Editing a minibinder against a Thermoplasmata guanylate cyclase domain

A tryptophan in one strand of the target offers its backbone for hydrogen bonding, with valine and isoleucine side chains on either side. The target is a guanylate cyclase domain-containing protein from Thermoplasmata, and the binder has 65 residues. All structures and binding changes here are computed from predicted interfaces, not measured.

Target sequence: MSERDRKRIPPDKLLTLSNGYTQRISAIFVDIRNSTELFAEKDRDMVTRIVRSFVSETIRIMKNDDSAEIGVRGDCVYGIYSTPDGEKVCQVFEIAYNVNTLMILLNRHYRSKHYPEIKIGIGLATAEDLVVKTAAKGTGVSAKVWIGKAVTTASNLSKYGNKERIKPIVMSDRFYRTLSKRLQIYGLTGQDFSQKTFDGLHVYHCDITNAEFEKWISENVRK

Starting binder: SFTKEEEDAYQQMKLALGQAGIDPRKVPPEDQEALREFLKEVYRRAMGEDISDEEIDRYIKRLQQ

That tryptophan is W146. From the binder's first helix, Q12 and Q19 hydrogen bond to its backbone, while D8 forms a salt bridge with target K149. From the second helix, F38, E41 and R45 gather around L17 in a target loop. Each design edits the parent sequence, meaning the best one so far.

The first design is Q19→V + L35→D + E41→Q. Binder Q19 bonds to W146 and rests on target V145, L35 grazes target L15, and E41 lies against target L17. Relative to the parent sequence, the edits are predicted to disfavor complex formation. No reliable pose emerges. Valine cannot make the glutamine's hydrogen bond, though any of the edits could be responsible.

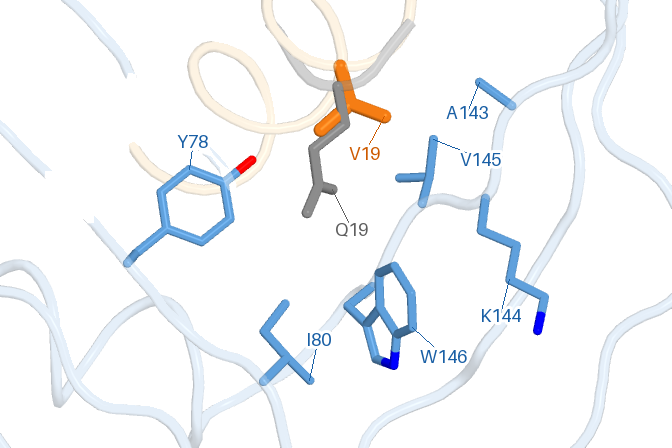
Q19→V laid onto the parent's pose near target V145 and W146, with the old side chain gray, the new one orange and target residues blue. Throughout, dashed lines are the polar contacts of just the one model drawn; the text counts only contacts that most of the models share.

Next is Q12→F. Binder Q12 bonds to the backbone of target W146 and G148 and packs against I147 and T152. The substitution reduces predicted affinity, and the binder's placement becomes uncertain. A phenyl ring probably leaves those backbone groups without a polar partner.

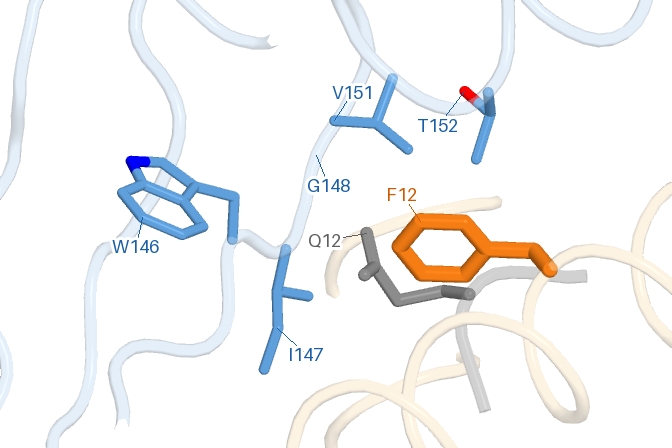
Q12→F beside target W146, I147, G148 and T152.

K14→Q changes a first-helix lysine that only brushes target R73. With it in place, the target is predicted to be engaged better than by the parent sequence, and the edit is carried forward. Q14 still only brushes R73, but binder Q11 gains a hydrogen bond to target N156. Removing a positive charge near an arginine may contribute, although the benefit could be indirect.

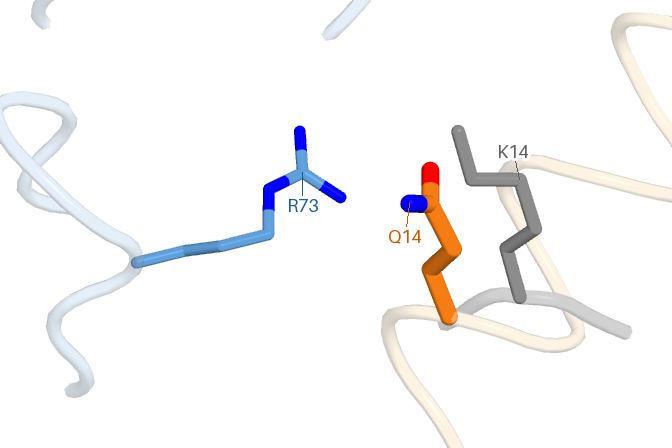
K14→Q beside target R73.

D31→N + R45→Q + A46→P alters the second helix. Binder D31 has no lasting contact, A46 grazes target I147, and R45 bonds to the target's L17 backbone while lying across L17, L130, V132 and I147. The variant is predicted to bind far worse, with no dependable pose. Proline may disrupt the helix and glutamine covers less surface than arginine, but their effects cannot be separated.

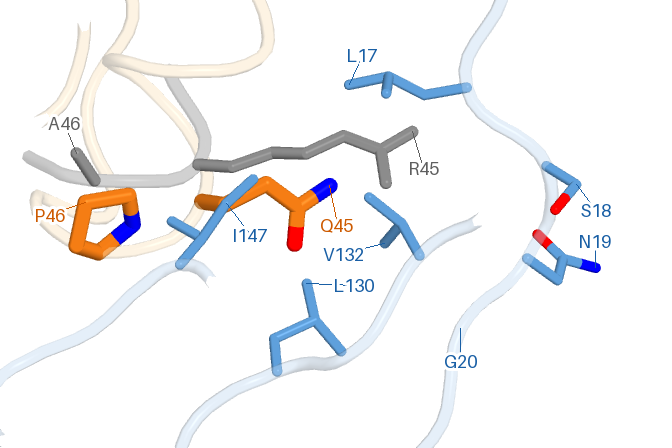
R45→Q + A46→P near target L17, L130, V132 and I147.

F38→L replaces a binder ring that sits against target L17 and T134 in the parent. The binder with this edit is expected to underperform the parent sequence by a wide margin. Its position is unresolved, suggesting that hydrophobicity alone is insufficient and the ring's size or flat shape matters.

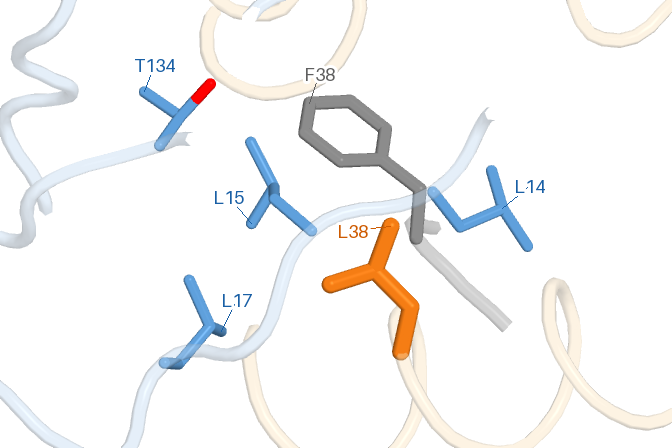
F38→L among target L14, L15, L17 and T134.

In Q12→R + E30→Q + A46→P, binder Q12 gives up the amide that bonds to target W146 and G148. E30 has no regular partner, and A46 is just within reach of target I147. In the model, the combination seems to hurt binding greatly, and no trustworthy pose results. Arginine may fit the backbone site poorly, but the proline is again a possible cause.

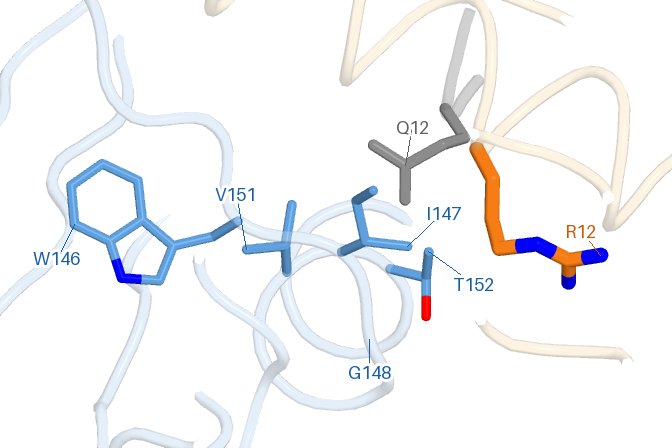
Q12→R beside target W146, G148 and T152.

E41→R reverses the charge of a binder residue resting on target L17. Relative to the parent sequence, it is predicted to disfavor complex formation. R41 bonds to the L17 backbone and touches target S18, while binder R45 loses its bond and packing with L17, and binder D8 loses a bond to target N156. The arginines, a helical turn apart, may compete for the same loop.

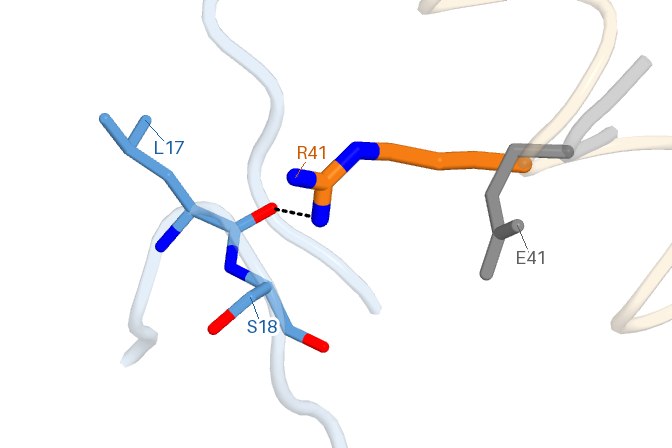
E41→R beside target L17 and S18.

R45→W puts an indole where the binder's arginine spans the target's L17 backbone and the patch formed by L130, V132 and I147. The substitution lowers computed affinity. W45 keeps L130 and I147 but loses L17 and V132, and the bonds from binder D8 to N156 and Q12 to W146 disappear. The rigid ring seems to fit only part of the site and unsettle the first helix.

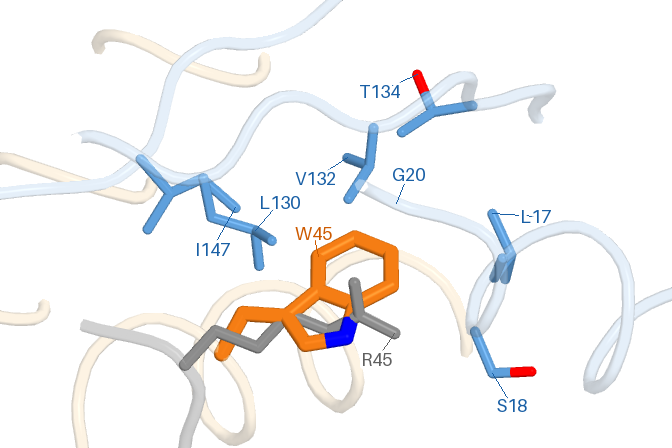
R45→W among target L17, L130, V132 and I147.

Q12→K + A16→G + A46→L changes the binder glutamine bonded to target W146 and G148, along with alanines that skim target V145 and I147, respectively. With these in place, the modelled target is engaged far worse than by the parent sequence. The pose is uncertain. Lysine cannot both donate and accept hydrogen bonds as an amide does, and glycine may loosen the helix, but no edit is isolated.

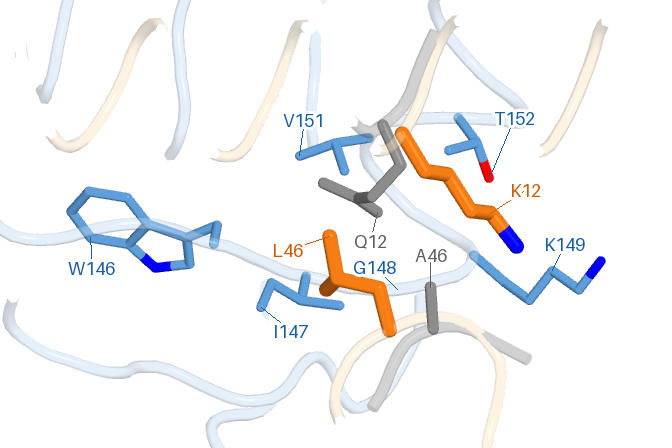
Q12→K + A46→L laid onto the parent's pose near target W146, I147, G148 and T152.

F38→Y adds a hydroxyl to the binder ring lying against target L17 and T134. The variant is predicted to bind worse. Y38 packs against target L15 and L17, leaves T134 and gains no hydrogen bond. Taken with the leucine result, this suggests a site suited to a ring without a polar tip.

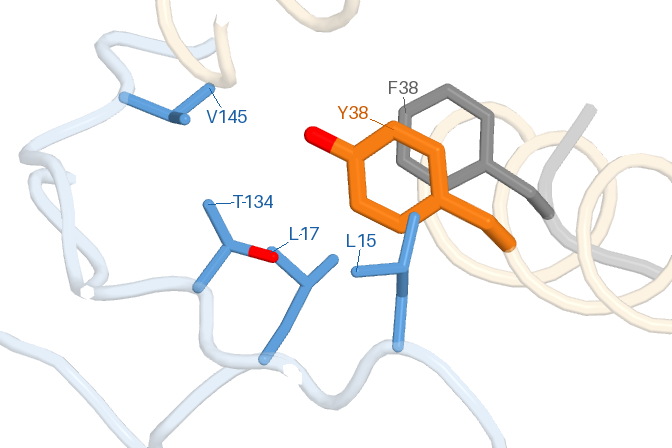
F38→Y among target L15, L17, T134 and V145.

Q19→W + A20→T + D31→N involves binder Q19, which touches target V145 and W146, A20, which skims target T134, A143 and V145, and D31, which has no consistent partner. This binder is predicted to fall far short of the parent sequence. W19 bonds to target Y78 and packs against Y78, I80, V145, W146 and V151, T20 meets T134, and N31 stays free. However, the pose moves and the bond from position 19 to the W146 backbone is gone. The added bulk may displace the helix, so broader contact need not mean a better fit.

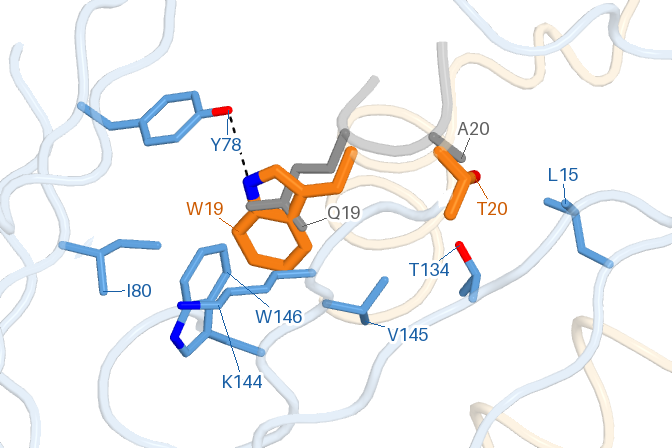
Q19→W + A20→T near target Y78, I80, T134, V145 and W146.

D8→F replaces a first-helix aspartate that bonds to target N156 in the parent. By prediction, it seems to hurt binding severely. F8 settles against target T152 and the binder shifts, bringing its I22 onto target L14 while R45 loses L17. A polar contact here probably helps align the whole binder.

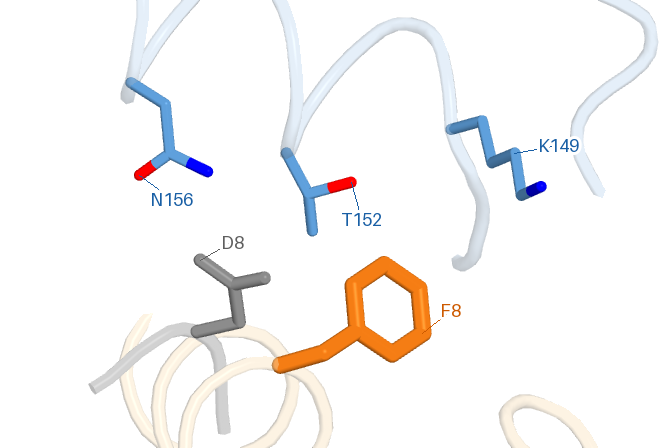
D8→F beside target K149, T152 and N156.

R45→Y swaps a phenol for the binder arginine that reaches target L17, L130, V132 and I147. Relative to the parent sequence, it is predicted to disfavor complex formation. The pose changes, and Y45 retains only L130 and I147. As with tryptophan, an aromatic ring appears unable to hold L17 and this patch together.

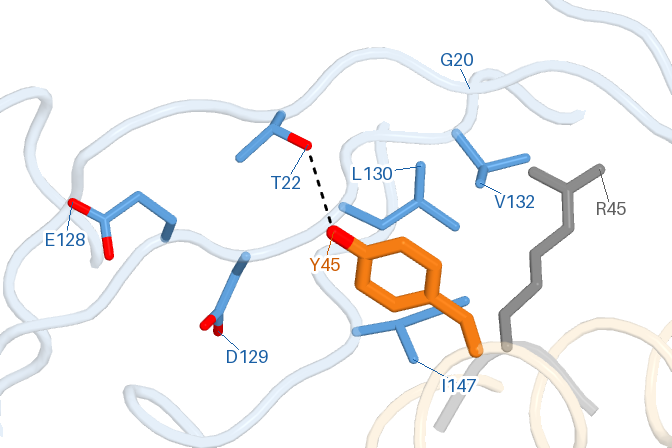
R45→Y near target L130, V132 and I147.

A46→F enlarges a second-helix residue that hardly reaches target I147. The substitution enhances predicted affinity and joins K14→Q in the parent sequence. F46 packs against target I147, G148 and T152, apparently covering surface that alanine leaves open. The earlier leucine and proline here came with other edits, so neither shows whether a ring is required.

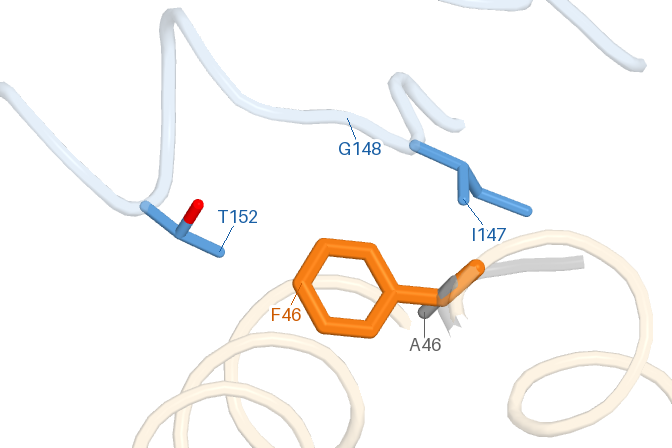
A46→F beside target I147, G148 and T152.

Q14→I revisits the binder position at the fringe of target R73. With isoleucine in place, the target is expected to be engaged worse than by the parent sequence. Contact with R73 stays marginal, but binder Q11 loses hydrogen bonds to target S155 and N156. Charge removal is therefore not the whole story. Glutamine may support Q11's placement better than lysine or β-branched isoleucine does, though the contacts do not show how.

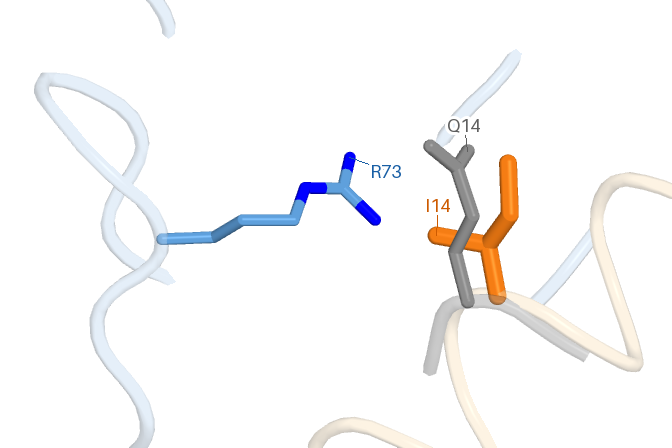
Q14→I beside target R73.

G18→N + E41→R + R45→L spans both helices. Binder G18 has no persistent contact, E41 rests on target L17, and R45 bonds to the backbone of target L17 and S18 while covering L17, L130, V132 and I147. The variant is predicted to bind better and is carried forward. N18 bonds to target Y78 and the V72 backbone and packs against R73. R41 rests on L17, L45 touches L17, L130 and I147, and binder A34 leaves target L15. The new bonds may offset those lost with R45, and removing that arginine may relieve the competition suspected with E41→R alone. No single edit can be credited.

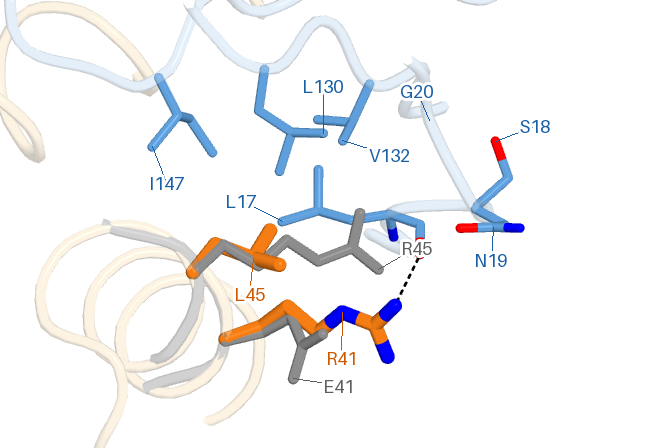
R45→L + E41→R near target L17, S18, L130 and I147.

The best design overall carries K14→Q + G18→N + E41→R + R45→L + A46→F. It is predicted to bind far better than the starting binder, with a confidently modelled interface.

Final binder: SFTKEEEDAYQQMQLALNQAGIDPRKVPPEDQEALREFLKRVYRLFMGEDISDEEIDRYIKRLQQ

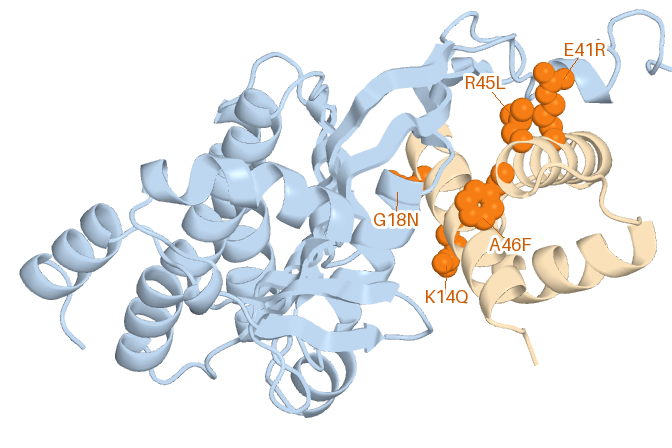
The final complex, with the target pale blue, the binder pale orange and side chains that differ from the start as orange spheres.

On the binder's first helix, the predictions favor polar side chains that hold the alignment: Q12 for the backbone of target W146 and G148, and D8 and Q11 near target N156, with glutamine at 14. Q19 at W146 and N18 at target V72 and Y78 also belong in this set, though both were edited only in combinations. Binder L15 adds nonpolar packing against target F29 and V151.

On the second helix, they favor phenylalanine at 38 against target L15 and L17, and at 46 against I147, G148 and T152. Position 45 appears to need a nonaromatic side chain reaching L17, L130 and I147, either arginine or, alongside N18 and R41, leucine. The predictions argue against phenylalanine at 8 or 12, isoleucine at 14, leucine or tyrosine at 38, aromatic rings at 45, and arginines at both 41 and 45. Proline at 46 and tryptophan at 19 are also suspect, although neither was tried alone.